The target is 3-aminoacrylate deaminase RutC from Methylorubrum extorquens.

Target sequence: MPKTVVIPPGTGKPLAPYVPGTLADGVLYVSGTLPLDAEANVVHEGDAGAQTRHVLETIKGVVEAAGGSMDDVTFNHIFLKDWADYGAINAVYATYFPGEKPARYCIQCGLVKPTALVEIASVAHIGKPA

Starting nanobody, numbered sequentially along its chain: EVQLVESGGRLVRTGGSLRLSCAASGDTSNIYLLGWFRQAPGKEREVVAEITAKDGSTWHADFVKGRFTISRDNAKNTVYLQMNSLKPEDTAVYYCAAYEILGPFDFEMHWGQGTQVTVSS

Computed backbone of the complex, before any changes:
Amino acid sequence: MPKTVVIPPGTGKPLAPYVPGTLADGVLYVSGTLPLDAEANVVHEGDAGAQTRHVLETIKGVVEAAGGSMDDVTFNHIFLKDWADYGAINAVYATYFPGEKPARYCIQCGLVKPTALVEIASVAHIGKPA
Amino acid sequence: EVQLVESGGRLVRTGGSLRLSCAASGDTSNIYLLGWFRQAPGKEREVVAEITAKDGSTWHADFVKGRFTISRDNAKNTVYLQMNSLKPEDTAVYYCAAYEILGPFDFEMHWGQGTQVTVSS
């Protein structure tokens, strides 16, 4: 079963050996996404809500490039740097999943960019037809 | 105990303009984020625009880019959505929402009742 690489238009150079998403058998794996611009600089430093929005808009771009929508997301892995940001992250996150919620976990950990406050990795199940 | 009441939805023609209002009442001191959502018949509710209560930072969804503007009047505890260049695709019930942070693990999402916007022709 072949996998398909999913790269939205305008995707910047990756930090490391990965692609934005891989699709196989209708299952899309979206890489861990940090709040980075196209030059891999952290944006919205100090603002976890704005960083979360940037991350989720990036993930949305990958999901849409695969032919899906955010309603197709079934699982989110959420990594936050500091629990003080949990409320702001959730506030923005909730606006992307206002109906049926995906499964998720959320843990505190260090991130590979010092000023990144949040990272999210998503799994989506892309239906054959829309 | 936050309550949100939307107003201003009505029938307008394609290309027209409309301003929606959302009056917030109760203890609004812990609201982190206010926003506008919409729900068209048979579709999922989706975020249109948001404003952060503390600093007034705004965000708008790509599908309304350049056409809709969220703003607020702190003195009136009111959030607005200015809608220009309206299209039939903008037809939906528009909801105001507020997200409260009451403590480290204590959050509450509040919704208004919705206001109908219909764009004809």
């Amino acid at each position: 079963m072949p996998k398909t690489v999913v790269i939205p238009p305008g995707t910047g150079k990756p930090l490391a050996p990965y692609v934005p998403g891989t699709l196989a058998d209708g299952v899309l794996y979206v890489s861990g996404t940090l709040p980075l611009d196209a030059e891999a600089n952290v944006v919205h430093e100090g603002d976890a809500g704005a960083q979360t929005r940037h991350v989720l808009e990036t993930i949305k771009g990958v999901v849409e490039a695969a032919g899906g929508s955010m309603d197709d997301v079934t699982f989110n892995h959420i990594f936050l740097k500091d629990w003080a940001d949990y409320g702001a992250i959730n506030a923005v996150y909730a606006t992307y999943f206002p109906g049926e919620k995906p499964a998720r976990y959320c843990i505190q950990c260090g991130l590979v960019k010092p000023t990144a406050l949040v990272e999210i990795a998503s799994v989506a199940h892309i239906g054959k037809p829309a | 105990e936050v309550q949100l009441v939307e107003s201003g939805g009505r029938l307008v023609r394609t290309g027209g303009s409309l301003r929606l209002s959302c009056a917030a009442s109760g203890d609004t001191s812990n609201i982190y984020l206010l926003g506008w959502f919409r729900q068209a018949p048979g579709k999922e509710r989706e975020v249109v625009a948001e404003i952060t209560a503390k600093d007034g930072s705004t965000w708008h969804a790509d599908f309304v880019k350049g056409r809709f503007t969220i703003s607020r009047d702190n003195a009136k505890n009111t959030v607005y959505l200015q809608m220009n260049s309206l299209k039939p695709e903008d037809t939906a019930v528009y909801y105001c929402a507020a997200y409260e942070i009451l403590g480290p693990f204590d959050f509450e999402m509040h919704w208004g009742q919705g206001t109908q916007v219909t764009v004809s022709s």

Every structure and binding outcome described here is a computational prediction, not a measurement.

Step 1. Is the Y32→G + Y99→D variant predicted to bind more strongly than the starting nanobody?

Prediction: No, it is a far weaker binder, and the start remains the incumbent. Binder Y32 in CDR1 rests on target A88 and A91, while Y99 in CDR3 covers target N90, A91 and A94. The variant cannot be placed reliably, perhaps because removing both rings uncovers this alanine-rich helical surface.

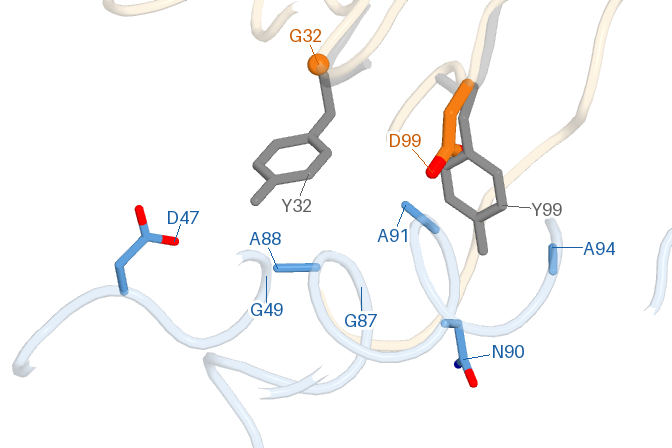
Y32→G + Y99→D overlaid on the earlier pose, with old side chains gray, new ones orange, and target residues including A88, N90, A91 and A94 blue. Dashes in these pictures mark polar contacts in a single prediction; a bond that most other predictions lack is treated as absent in the text.

Step 2. If F107→Q were made, would predicted binding suffer?

Prediction: No, binding would improve, and Q107 is carried forward. The CDR3 phenylalanine lies against target Y86 and G87, whereas glutamine hydrogen-bonds to target N90. Binder M109 also gains contact with target A94. An amide seems to suit this spot because it gives the target's asparagine a polar partner.

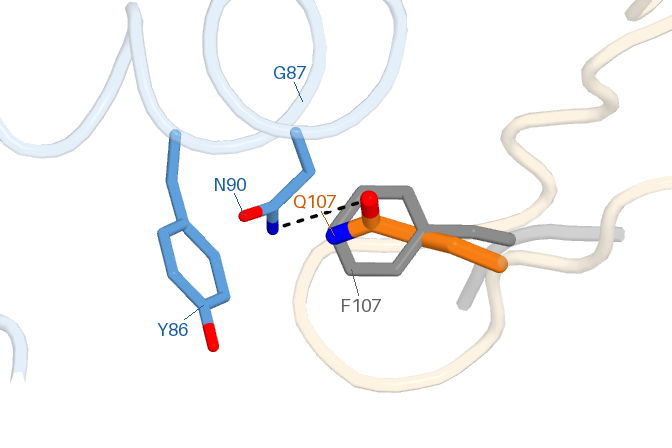
F107→Q beside target Y86, G87 and N90.

Step 3. Does W59→E + Y99→Q bring about stronger modelled binding than the incumbent's?

Prediction: No, binding weakens sharply. Binder W59 in CDR2 lies against target R53 and E57, and binder Y99 covers the helix around target A91. With both replaced, no dependable complex emerges. Lost aromatic packing and an acid near target E57 are plausible causes, but the changes are not separated.

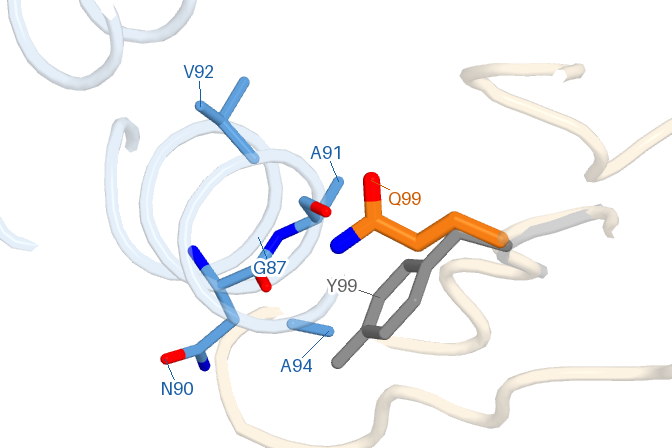
Y99→Q overlaid on the earlier pose, near target N90, A91 and A94.

Step 4. Should Y99→I be considered a predicted gain-of-binding variant?

Prediction: No, it loses binding. Isoleucine still touches target A91 but misses N90 and A94, which the tyrosine reaches. Binder L33, R45 and M109 also lose their respective contacts with target A91, P98 and A94. Hydrophobicity alone seems insufficient, since a short, branched side chain covers less of the helix than a flat ring.

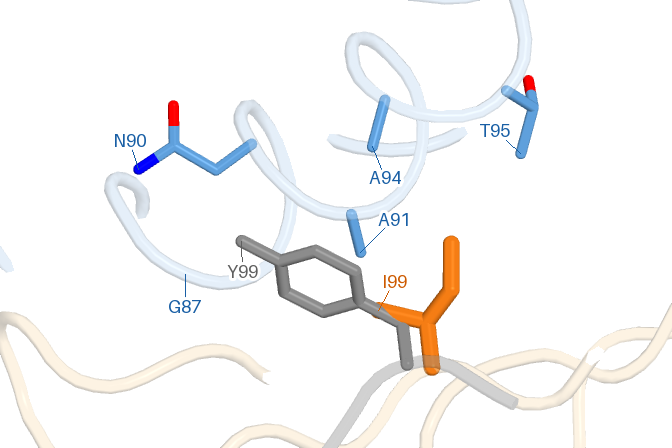
Y99→I facing target N90, A91 and A94.

Step 5. Is M109→F expected to bind better than, worse than or the same as the incumbent?

Prediction: Much worse. This CDR3 methionine touches target A94 and T95, while phenylalanine keeps only A94. A rigid ring may fit less well than a flexible chain, although that small contact difference does not explain so large a drop.

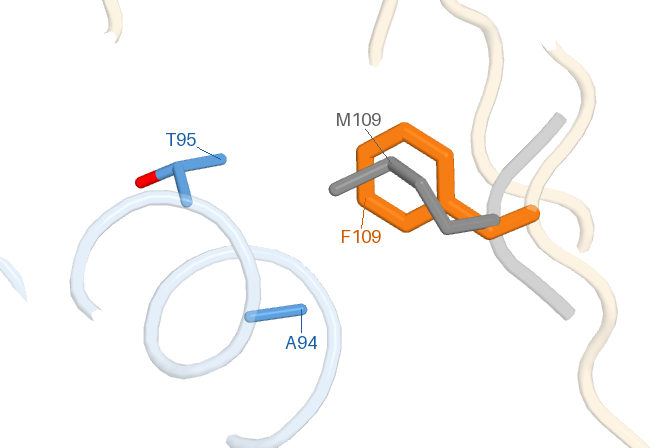
M109→F beside target A94 and T95.

Step 6. Is the Y32→I + F105→E variant a stronger binder in the model?

Prediction: No, it is far weaker. Binder Y32 covers target A88 and A91, whereas F105 in CDR3 has no consistent target partner in the incumbent. The variant has no convincing placement. Losing the tyrosine ring is a likely contributor, but the new charge could matter too.

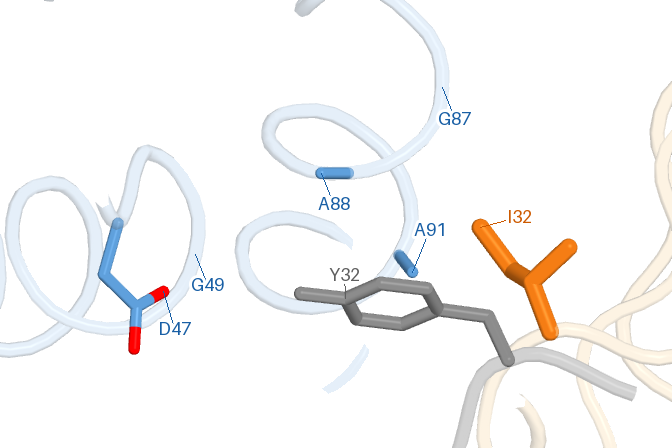
Y32→I near target G87, A88 and A91.

Step 7. If E50→R were made, would computed binding suffer?

Prediction: Yes, severely. Binder E50 in CDR2 forms a salt bridge with target R53, and both touches and hydrogen-bonds to target T95. With arginine, the binding arrangement becomes uncertain. Reversing the charge probably turns attraction to R53 into repulsion, while also adding bulk.

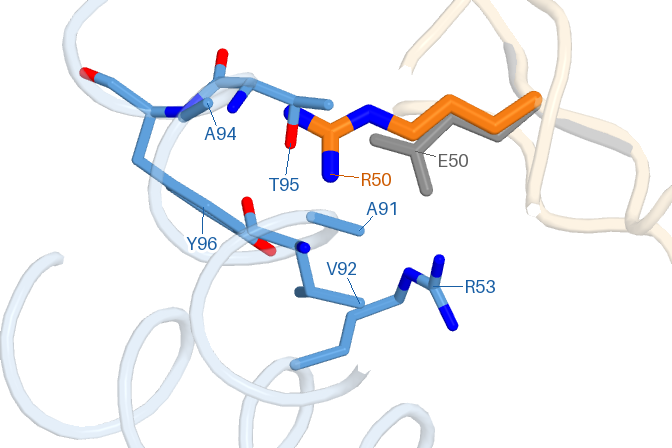
E50→R overlaid on the earlier pose, near target R53 and T95.

Step 8. Does Q107→N bring about stronger predicted binding than the incumbent's?

Prediction: No, binding weakens. Glutamine hydrogen-bonds to target N90, but asparagine only grazes target G87 and N90, and binder M109 loses contact with target A94. Both side chains end in an amide, so reach is the likely difference: asparagine is one methylene shorter.

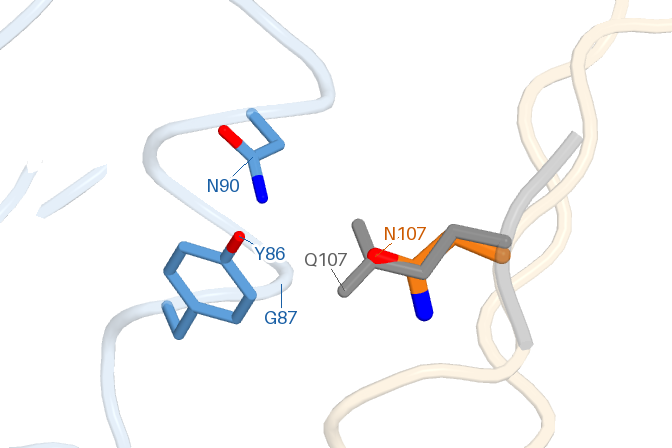
Q107→N beside target Y86, G87 and N90.

Step 9. Should L33→D be expected to gain binding?

Prediction: No, it loses a great deal. In the incumbent, this CDR1 leucine nestles against target A91, V92 and T95. The aspartate variant yields no trustworthy complex. Burying a carboxylate on this largely nonpolar patch would probably cost favorable interactions with water and return little packing.

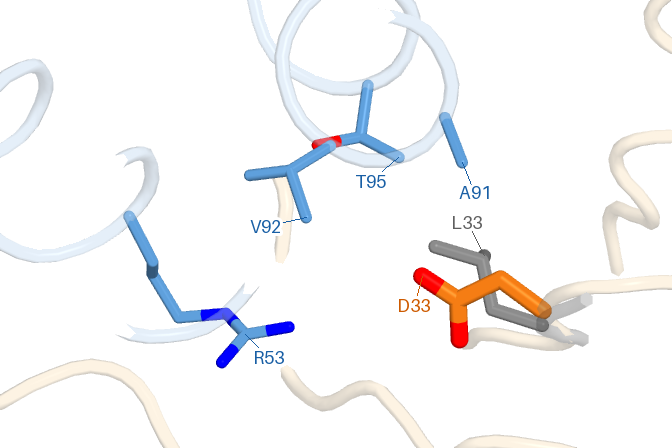
L33→D among target R53, A91, V92 and T95.

Step 10. Is predicted binding for Y32→M + E50→Q better than, worse than or the same as the incumbent's?

Prediction: Far worse. Methionine replaces the ring over target A88 and A91, and glutamine removes the charge that pairs with target R53. The model cannot settle on a placement. Either loss could be responsible, and this step cannot apportion the effect.

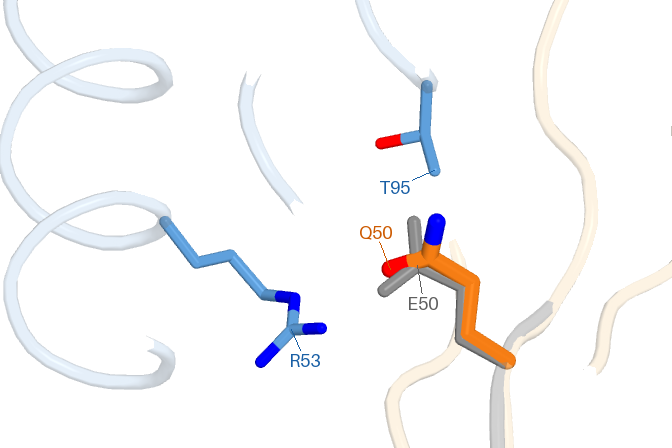
E50→Q overlaid on the earlier pose, beside target R53 and T95.

Step 11. Is the F105→V variant computed to be a stronger binder?

Prediction: No, it binds about as well, and the incumbent keeps F105. Neither side chain maintains contact with the target in this background, which may be why a smaller hydrophobic residue is tolerated. That does not establish whether the glutamate of step 6 is harmless.

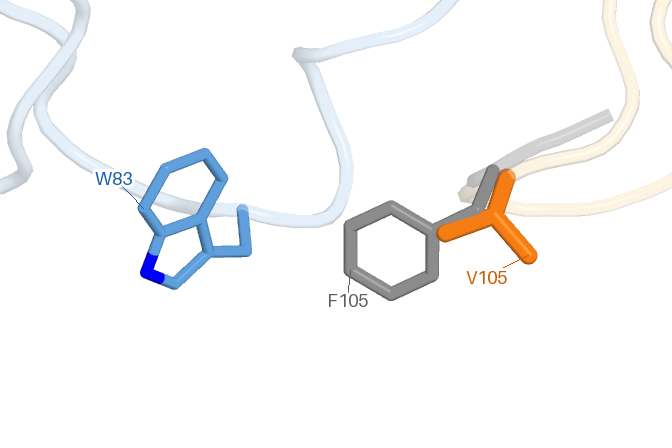
F105→V with target W83.

Step 12. If W59→Q + I101→S were made, would modelled binding suffer?

Prediction: Yes, greatly. Binder W59 leans on target R53 and E57, and I101 in CDR3 sits over target G87, where the lack of a side chain leaves the backbone accessible. The variant has no reliable bound arrangement. Smaller polar residues probably give up close packing, though neither change is tested alone.

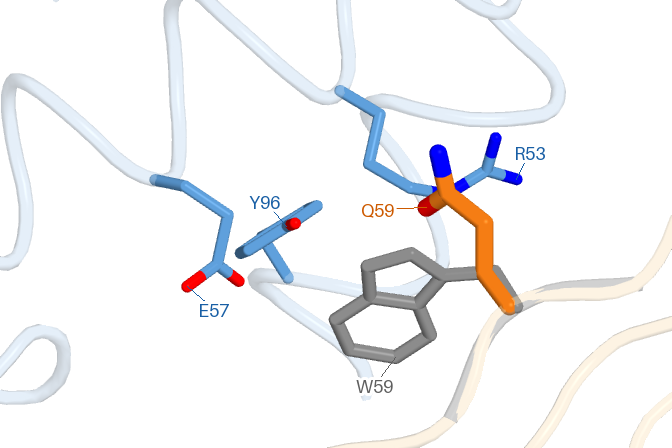
W59→Q overlaid on the earlier pose, near target R53, E57 and Y96.

Step 13. Does Y99→R bring about stronger computed binding than the incumbent's?

Prediction: No, binding falls steeply. Tyrosine spans target N90, A91 and A94, while the arginine variant cannot be positioned with any certainty. Arginine is long enough, but these target residues offer no negative charge, and its flexible chain probably substitutes poorly for an aromatic face.

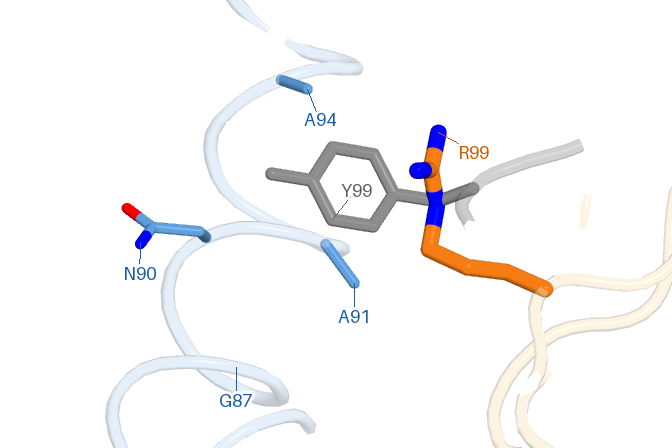
Y99→R near target G87, N90, A91 and A94.

Step 14. Should Y99→A count as a predicted gain in binding?

Prediction: No, it is a large loss. Alanine removes the ring covering target N90, A91 and A94, and no well-defined complex remains. Because no charge is introduced, the result suggests that losing the large side chain is damaging in itself.

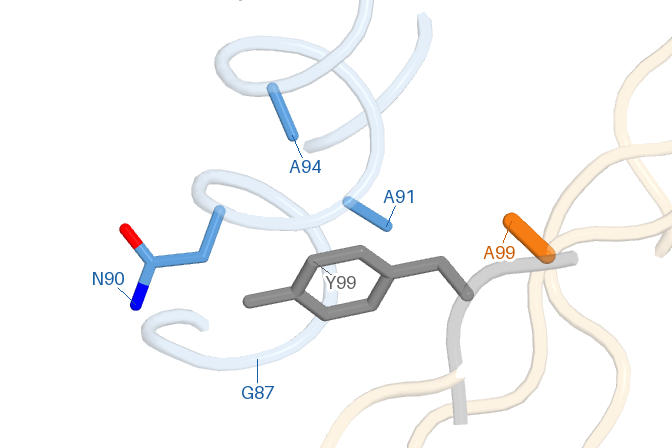
Y99→A with target G87, N90, A91 and A94.

Step 15. Is E50→D predicted to bind better than, worse than or the same as the incumbent?

Prediction: Better, so D50 joins Q107 in the incumbent. Aspartate keeps the salt bridge to target R53 but gives up glutamate's hydrogen bond and packing with target T95. Binder M109 also loses contact with target A94. A shorter acid might hold the bridge with less conformational cost, but the contacts alone do not explain the gain.

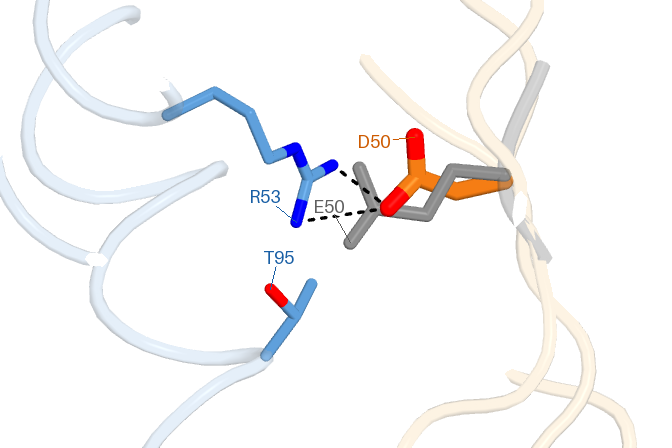
E50→D beside target R53 and T95.

Step 16. Is the Y99→F + P104→M variant expected to be a stronger binder?

Prediction: Yes, stronger, and both changes are kept. Binder F99 retains the contacts with target N90, A91 and A94, so the tyrosine hydroxyl appears unnecessary for them. In CDR3, P104 only brushes target Y86, whereas M104 packs against target W83, which binder F105 now touches too. Binder E44 also comes near the like-charged target E100. Added hydrophobic packing may outweigh that repulsion, but neither change can be credited alone.

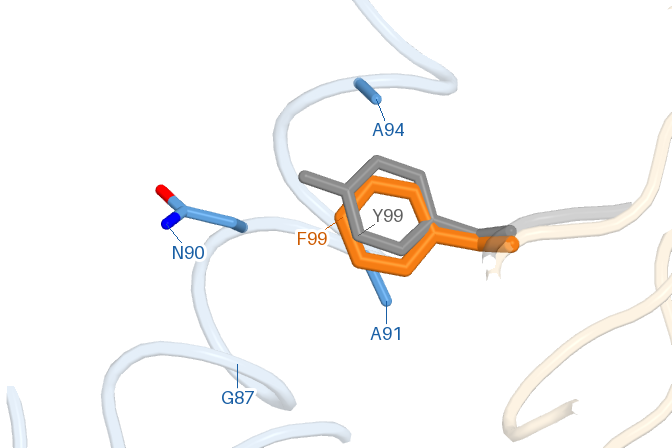
Y99→F facing target G87, N90, A91 and A94.

Step 17. If D50→E were made, would predicted binding suffer?

Prediction: Yes, it would, so D50 stays. Glutamate keeps the bridge to target R53 and restores the hydrogen bond and packing with target T95, while binder E44 no longer sits close to target E100. These apparently favorable differences do not explain the loss, but the preference for aspartate agrees with step 15.

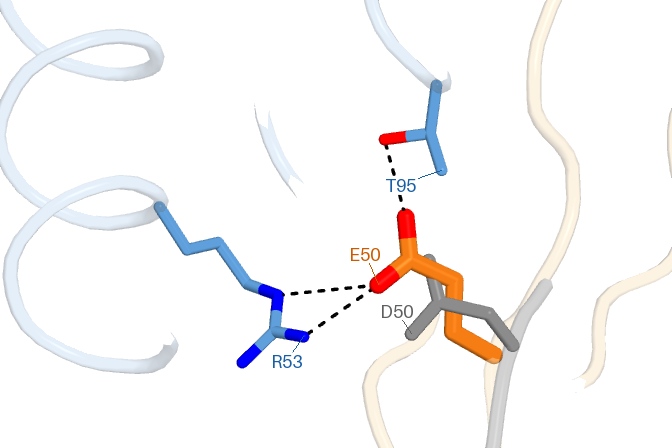
D50→E beside target R53 and T95.

The best design overall carries E50→D + Y99→F + P104→M + F107→Q. It is predicted to bind far better than the start, with a confidently modelled interface.

Final sequence: EVQLVESGGRLVRTGGSLRLSCAASGDTSNIYLLGWFRQAPGKEREVVADITAKDGSTWHADFVKGRFTISRDNAKNTVYLQMNSLKPEDTAVYYCAAFEILGMFDQEMHWGQGTQVTVSS

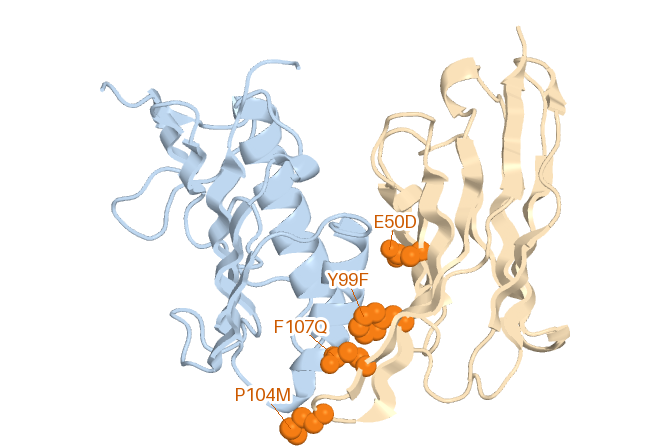
The whole final complex, with the target pale blue, the binder pale orange and side chains that differ from the start as orange spheres.

Against this target, the predictions favor nonpolar cover for the helical surface around its A91 and A94. Binder position 99 does best with an aromatic ring, tyrosine or phenylalanine, supported by leucine at 33. Binder Y32, W59 and I101 appear worth retaining, although they are altered only in paired changes. Hydrophobic M104 and F105 extend the binder's contact to target W83, with their individual contributions unresolved.

At the polar contacts, the predictions favor a particular length as well as the matching chemistry: the shorter acid, aspartate, at binder 50 for target R53, and the longer amide, glutamine, at binder 107 for target N90. On the binder, they argue against arginine at 50, aspartate at 33, phenylalanine in place of M109, and small, branched or charged replacements for the ring at 99.